# A two-helix minibinder against the DNA mimic protein DMP19

The target is a bacterial protein containing a DMP19 C-terminal domain: MGIPNRTLSDYQQAWEKLVDKGFSNYESMTPAERIWFNLQTLLDTVDNGGLISHYYNTDADRNRETIEDLIVFGFPELADLLLSINAWFPGGHPSLDIEERNDAISNWAEGQYDSLLEEFDNRFYAMETALESALVNHIEQKGLN

The starting binder has 73 residues: ETERPRNNKEEREETREFQREFFKILREIRSLINDPNVSEEDKEDLRILKRFLLRFIDFFFKKVFSFLRALRQ

Here is the predicted structure of the unmutated complex.
Amino acid sequence: MGIPNRTLSDYQQAWEKLVDKGFSNYESMTPAERIWFNLQTLLDTVDNGGLISHYYNTDADRNRETIEDLIVFGFPELADLLLSINAWFPGGHPSLDIEERNDAISNWAEGQYDSLLEEFDNRFYAMETALESALVNHIEQKGLN
Amino acid sequence: ETERPRNNKEEREETREFQREFFKILREIRSLINDPNVSEEDKEDLRILKRFLLRFIDFFFKKVFSFLRALRQ
């Protein structure tokens, strides 16, 4: 028997406003807004394309902050997945320049990380329900809706 | 009783494939911007196109991906 509680989709309108704020003035976000913005961005991106998709997109412009937010929010196991992938980049971090990140990924040997990415994705997927529930509680507790 | 479907492996690969092709296009635009045989007027048009495409992907994926999640719940 399921226990119906709110999901992130119940806050879609507020999410879209937060996304607009993130595009226009990310630096003005409160810590609570930043956690929601970065972690739902990560959750949605991984659900649709796996962990590597975080690195293809502008999401990884905020890779360091996303890792920090995961740790603070109580998901260090997910932060470890990102740190493990970061080690595959020159210098041990993805570049802040999206074109440089994509060039780095395109230079990996074909298939070099496919098995690890599949493993890491599966580990992420196993925690998605917990992350979503924690984000819903965060939105409600902080009055962000 | 309620379990929403997750994107299957093939759908996720289609998303990644789209992203890779998008960035191949951006790399081709960059190559033309740096090509001494391309006129400066055309290079400026390509710079404008590149800025538009990067803003498009930023906006598109954050809103589209959240929308797809909402539909699957």

The site is a largely helical surface of the target. The binder's helix 1 runs from the target's Asn48, Gly49 and Tyr125, past Tyr56, to Ile98 and the acidic Glu99 and Asp103. Helix 2 covers the target's Val19 and Phe23 and continues toward Asp44, Asp47 and Ser9.

Nothing here is measured: the structures are predicted, and every effect on binding is a judgement drawn from a model's assessment of the interface. All changes are made in the binder, and each mutant is compared with the parent, the best design up to that point.

## The faces of the two helices

F23M is predicted to bind far worse. In the parent, the binder's Phe23 lies on helix 1 against the target's Tyr56, Ile98 and Asn102. Methionine is also hydrophobic, but replaces a rigid ring with a flexible chain. The model cannot place this mutant with confidence, so no new contacts are available to explain the result. The starting design is kept.

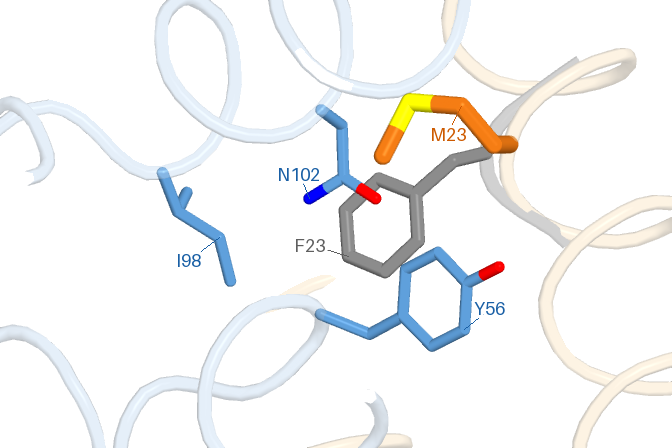
F23M laid onto the parent's pose, with the old side chain in gray, the new one in orange and the target's Tyr56, Ile98 and Asn102 in blue. Here and below, any dashes link polar atoms that lie close in one sampled model; the description keeps to bonds found in a majority of the models.

With R12Y and D58L together, predicted affinity decreases. The binder's Arg12, on helix 1, rests on the target's Asn48, Gly49 and Tyr125 and hydrogen-bonds to that tyrosine. Tyr12 stays against Tyr125 but leaves the other two and bonds to the target's Asp121. On helix 2, Leu58 meets the target's Asn57, whereas Asp58 touches its Phe23 and bonds to its Thr58. The binder docks differently, and either change could be responsible. Neither is retained.

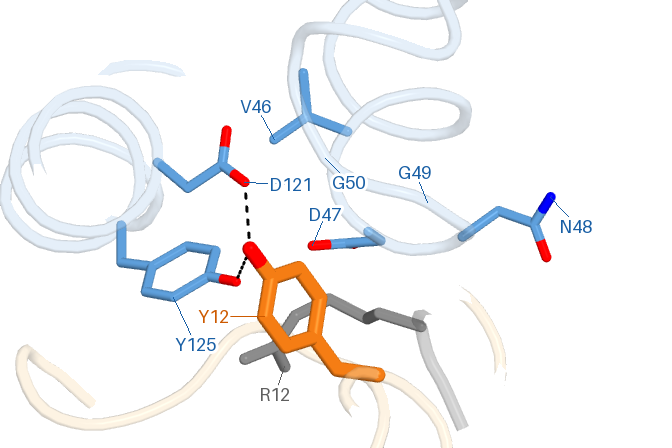
R12Y with the target's Asn48, Gly49, Asp121 and Tyr125.

K63L is predicted to be advantageous. The binder's Lys63, on helix 2, lies against the target's Val19 and forms a salt bridge with Asp20. Leucine gives up the bridge, keeps Val19 and adds contact with the target's Glu16. An exposed salt bridge often earns little because water competes for both charges, so a nonpolar cover for the valine is plausibly worth more. This mutant becomes the parent.

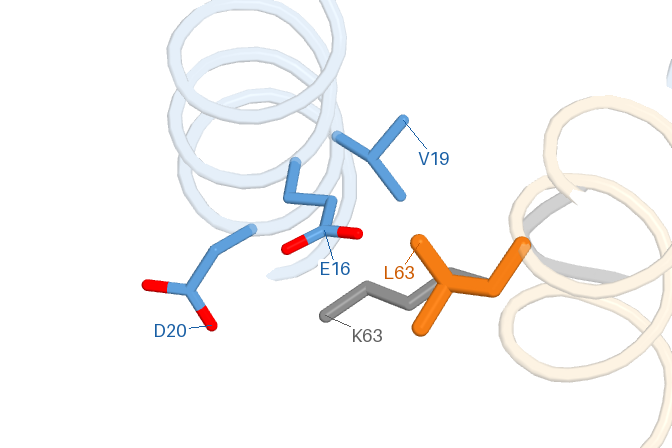
K63L with the target's Glu16, Val19 and Asp20.

The mutant carrying P5K and L26I is more likely to bind, by the model. Position 5, in the binder's N-terminal loop, has no lasting contact as either residue. On helix 1, Leu26 only grazes the target's Glu99, while the branched Ile26 settles against it. The binder's Arg12 also gains a salt bridge and a backbone hydrogen bond with the target's Asp47, as Arg6 loses a bridge to the target's Glu128. Closer packing may help, but the two changes cannot be separated. Both are carried forward.

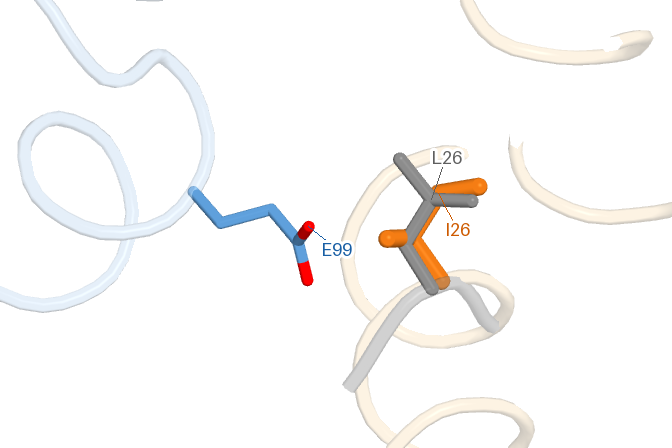
L26I with the target's Glu99.

R16G is predicted to be severely damaging. The binder's Arg16, on helix 1, hydrogen-bonds to the backbone of the target's Gly49 and lies across Gly49, Ile52 and Tyr56. Glycine leaves only a faint touch on Tyr56. Its neighbours on the binder suffer too: Arg12 loses its hold on the target's Asp47, and Gln19 no longer rests on Ser53. Arginine's long stem and polar tip probably anchor this stretch, and glycine may also loosen the helix. The parent stands.

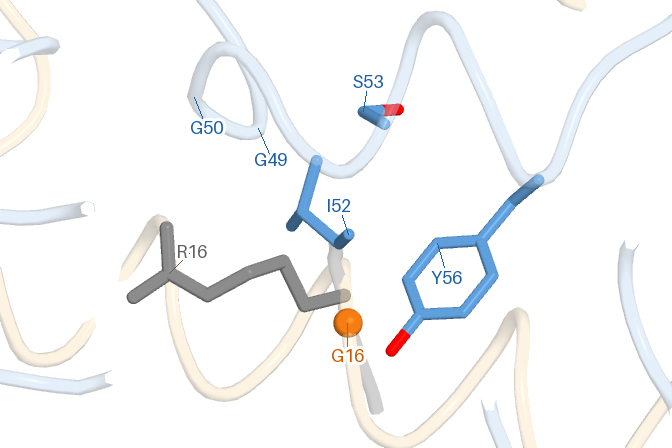
R16G with the target's Gly49, Ile52, Ser53 and Tyr56.

When F23M is combined with D58G, predicted affinity increases. The binder's Met23 keeps the ring's contacts with the target's Ile98 and Asn102 and also reaches Glu99. Gly58 gives up the aspartate's hydrogen bond to the target's Thr58 and scarcely meets the surface. Removing a carboxylate near this acidic target may be helpful, but the parent has also acquired K63L, P5K and L26I since F23M was tried alone. The effect of methionine thus appears to depend on its surroundings, and neither change can claim the gain. Both pass into the parent.

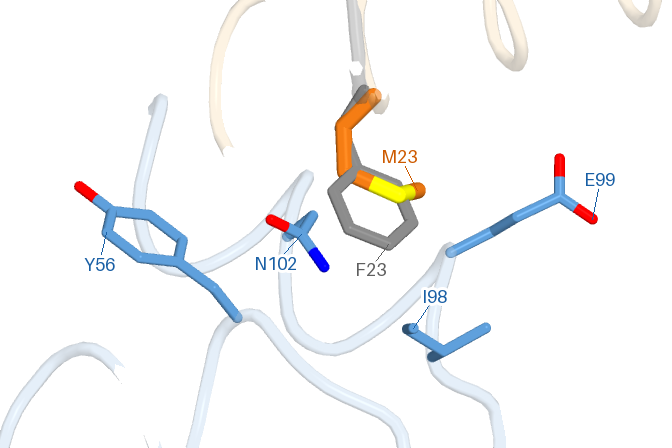
F23M with the target's Tyr56, Ile98, Glu99 and Asn102.

## Around the chain termini

T2K with A70R is predicted to be tolerated, without a clear gain. Binder position 2 stays free of the target. Near the end of helix 2, Arg70 rests on the target's Ser9, which alanine hardly reaches, while the binder's Phe67 loses contact with the target's Gln12. The extra reach at this rim seems to offer little, and the parent is kept.

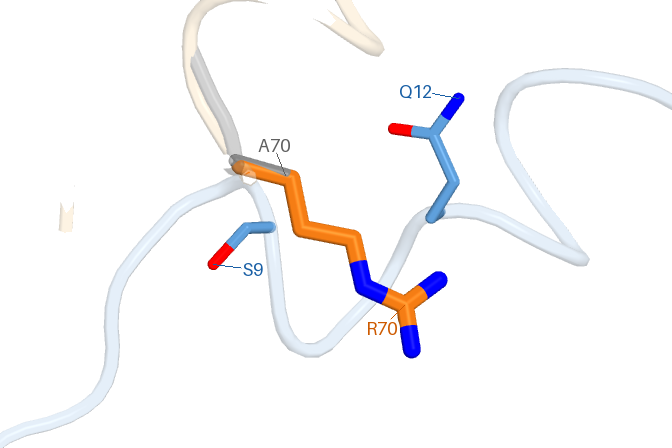
A70R with the target's Ser9 and Gln12.

T2K alone also leaves predicted affinity about the same. Neither threonine nor lysine engages the target from this loop, so the added positive charge has no steady partner. The binder's Ser66 gains a hydrogen bond to the target's Trp15, but this distant bond appears in many unrelated mutants and may be ordinary variation between predictions. The change is set aside.

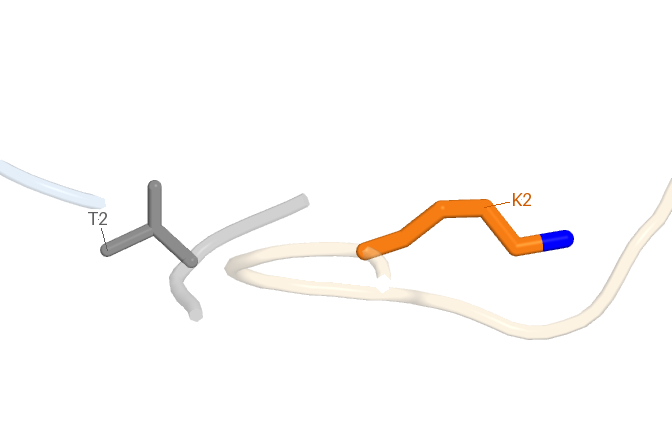
T2K, with the old binder laid onto the new pose and no target residue near enough to draw.

Q73E is about as likely to bind as the parent, by the model. The binder's C-terminal Gln73 touches and hydrogen-bonds to the target's Thr7. Glutamate does the same and adds a bond to Ser9, but brings its negative charge close to the target's Glu132. Attraction and repulsion may roughly cancel, and glutamine stays.

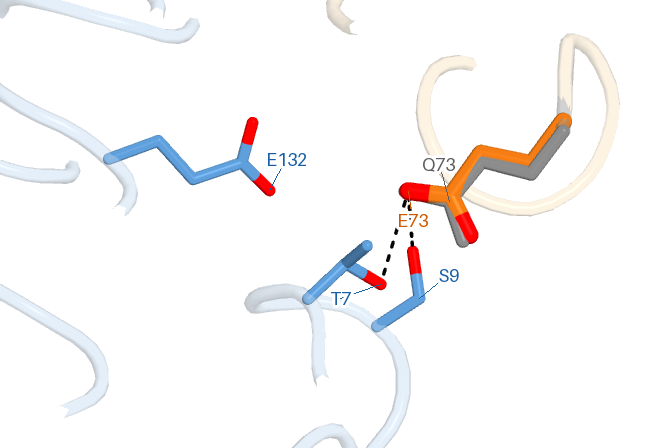
Q73E with the target's Thr7, Ser9 and Glu132.

R6P together with I57F is predicted to bind worse. Neither binder position has a steady contact in the parent. Pro6, in the N-terminal loop, now lies on the target's Asp47 and Tyr125, and Phe57, on helix 2, meets its Asn57. The binder's Arg4 moves onto the target's Leu43, Asp44 and Asp47, while Arg69 loses Leu43 and Arg72 loses its bridge to Asp47. The loop may be competing with helix 2, although the blame cannot be assigned to either change. Both are dropped.

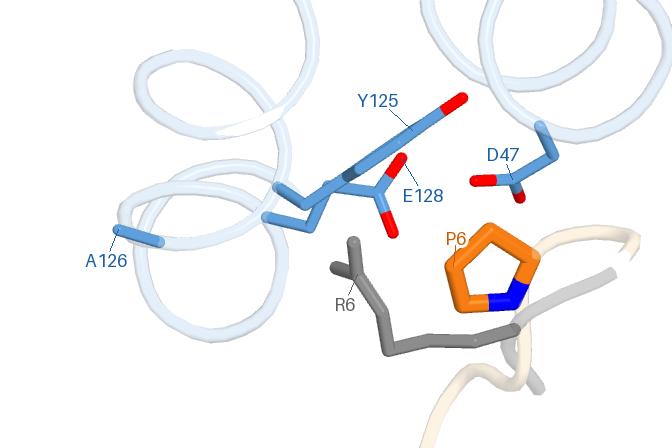
R6P with the target's Asp47, Tyr125, Ala126 and Glu128.

## The charged contacts and the Val19 patch

The pair R12K and I26R is predicted to be damaging. The binder's Lys12 keeps the arginine's packing but lacks its hydrogen bonds to the target's Tyr125 and Asp47 backbone. Arg26 forms a salt bridge with the target's Glu99 and bonds to Asn102. Despite that apparently good match, the binder's Arg16 and Arg20 lose contacts with the target's Tyr56, and Lys9 loses its bridge to Glu118. Helix 1 may sit less well overall, through either change. The parent remains.

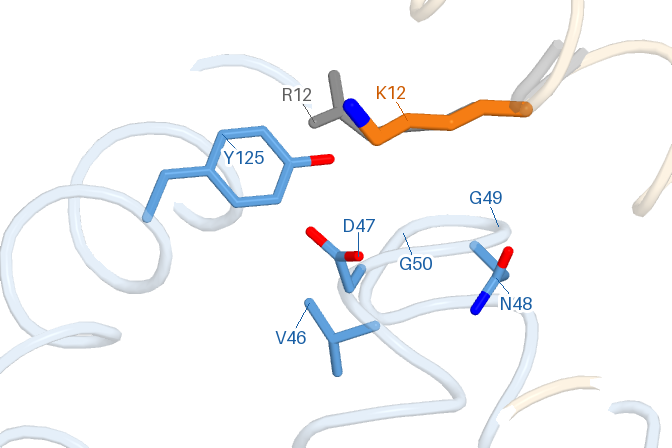
R12K with the target's Asp47, Asn48, Gly49 and Tyr125.

With R20K and K62V, predicted affinity is essentially unchanged. On helix 1, Lys20 still lies against the target's Tyr56 but lacks the arginine's hydrogen bond. On helix 2, Val62 keeps the target's Val19 and Phe23 while giving up Phe37, Thr41 and the salt bridge to Asp59. The retained packing may be what matters most at both positions. Neither change is adopted.

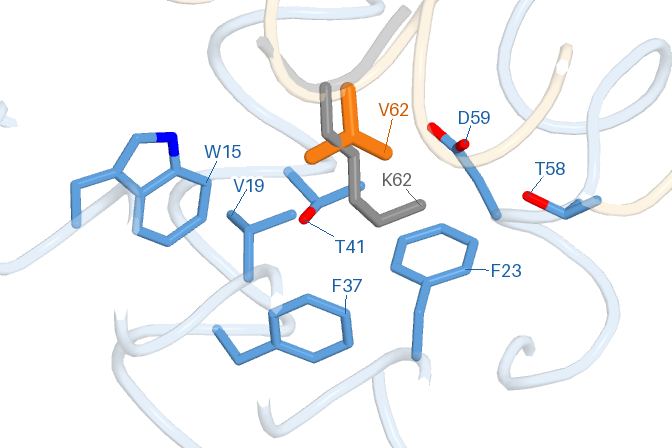
K62V with the target's Val19, Phe23, Phe37, Thr41 and Asp59.

S39G with F59Y is predicted to bind about as well as the parent. Position 39 lies in the loop between the binder's helices and has no steady target contact. On helix 2, Tyr59 covers the target's Val19 and Phe23 as phenylalanine does, and its hydroxyl bonds to Asp20. That bond may merely replace bonds to water. The parent is unchanged.

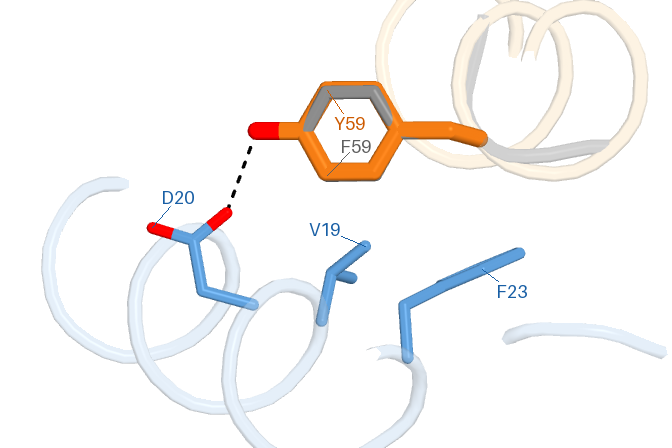
F59Y with the target's Val19, Asp20 and Phe23.

K62V by itself is predicted to be tolerated. The binder's valine again holds the target's Val19 and Phe23 without reaching Phe37, Thr41 or Asp59. With the change isolated, the lysine's salt bridge appears dispensable, and its hydrocarbon stem may be the useful part. As valine offers no advantage, Lys62 stays.

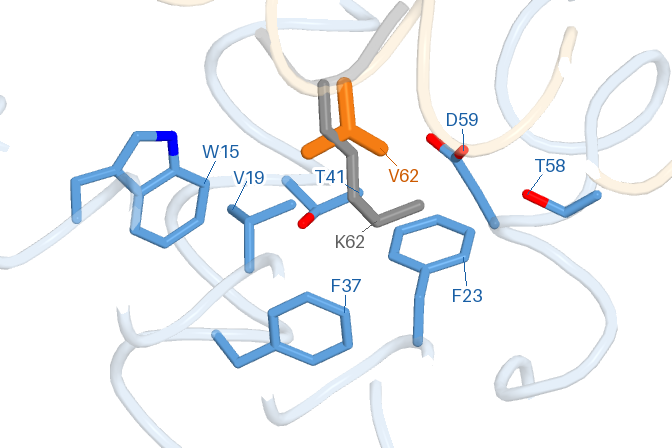
K62V alone, with the target's Val19, Phe23, Phe37, Thr41 and Asp59.

Combining R12K with R69N is predicted to be neutral. Here the binder's Lys12 keeps the target's Gly49 and the bond to Tyr125, but loses Asn48 and the Asp47 backbone. On helix 2, Asn69 trades salt bridges with the target's Asp44 and Glu132 for hydrogen bonds to Asp44 and Asn48. The binder's Arg4 moves in to pair with Asp44 and Asp47, perhaps compensating. Lysine at 12 is therefore not always costly, but neither change is kept.

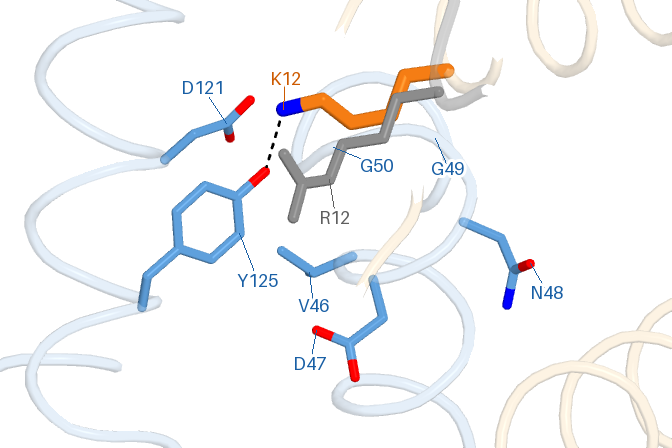
R12K with the target's Asp47, Asn48, Gly49 and Tyr125.

T2I with F59L makes no clear difference to predicted affinity. Binder position 2 again stays off the target. The smaller Leu59 keeps the target's Phe23 but no longer reaches Val19, which suggests that a ring is optional here. The parent is retained.

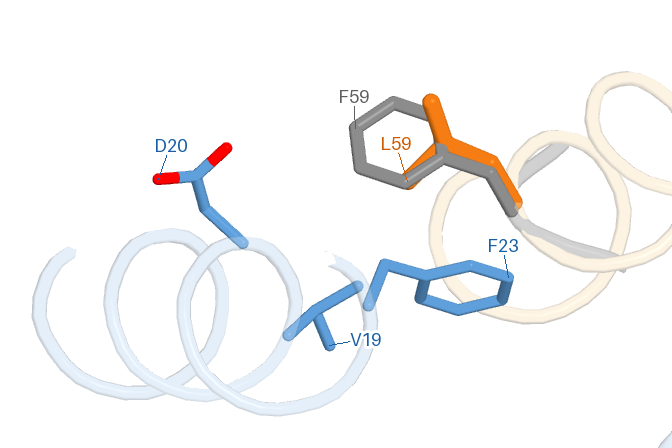
F59L with the target's Val19, Asp20 and Phe23.

## The assembled interface

The best design carries P5K, F23M, L26I, D58G and K63L. Its interface is modelled with confidence, and it is predicted to bind far better than the start: ETERKRNNKEEREETREFQREFMKIIREIRSLINDPNVSEEDKEDLRILKRFLLRFIGFFFKLVFSFLRALRQ

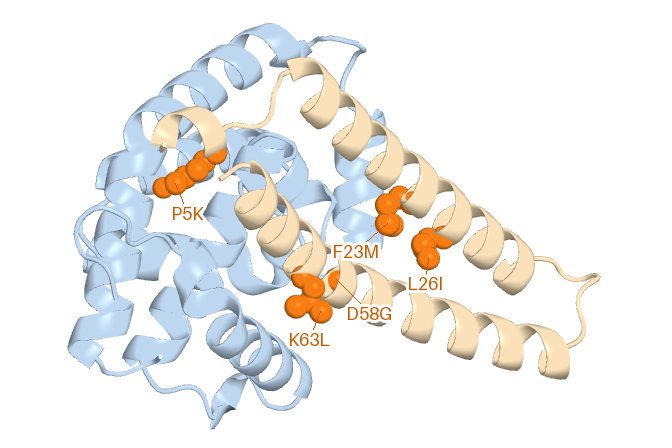
The whole final complex, with the target in pale blue, the binder in pale orange and side chains that differ from the start as orange spheres.

The predictions favor a helix 1 seated along the target's Asp47 to Tyr56 stretch. The clearest requirement is at binder position 16, where arginine combines packing with a bond to the Gly49 backbone, and glycine should be avoided. Arg12, Thr15, Gln19 and Arg20 complete this face, though lysine at 12 or 20 is tolerated in some combinations. Farther along, nonpolar residues at 23 and 26 meet the target's Ile98 and Glu99 region, with the binder's Arg30 and Lys50 supplying countercharge. Methionine at 23 is favored only alongside the other retained changes, including Gly58.

On helix 2, the predictions favor nonpolar surface over the target's Val19 and Phe23: leucine at 63, a ring or leucine at 59, and a lysine stem or valine at 62. The binder's Arg69 and Arg72 match the target's acidic Asp44, Glu132 and Asp47, although Arg69 appears replaceable. Changes at positions 2, 70 and 73 bring no predicted gain. The pairs R12Y with D58L, R6P with I57F, and R12K with I26R are best avoided, as each creates new contacts yet disturbs existing ones and lowers predicted affinity.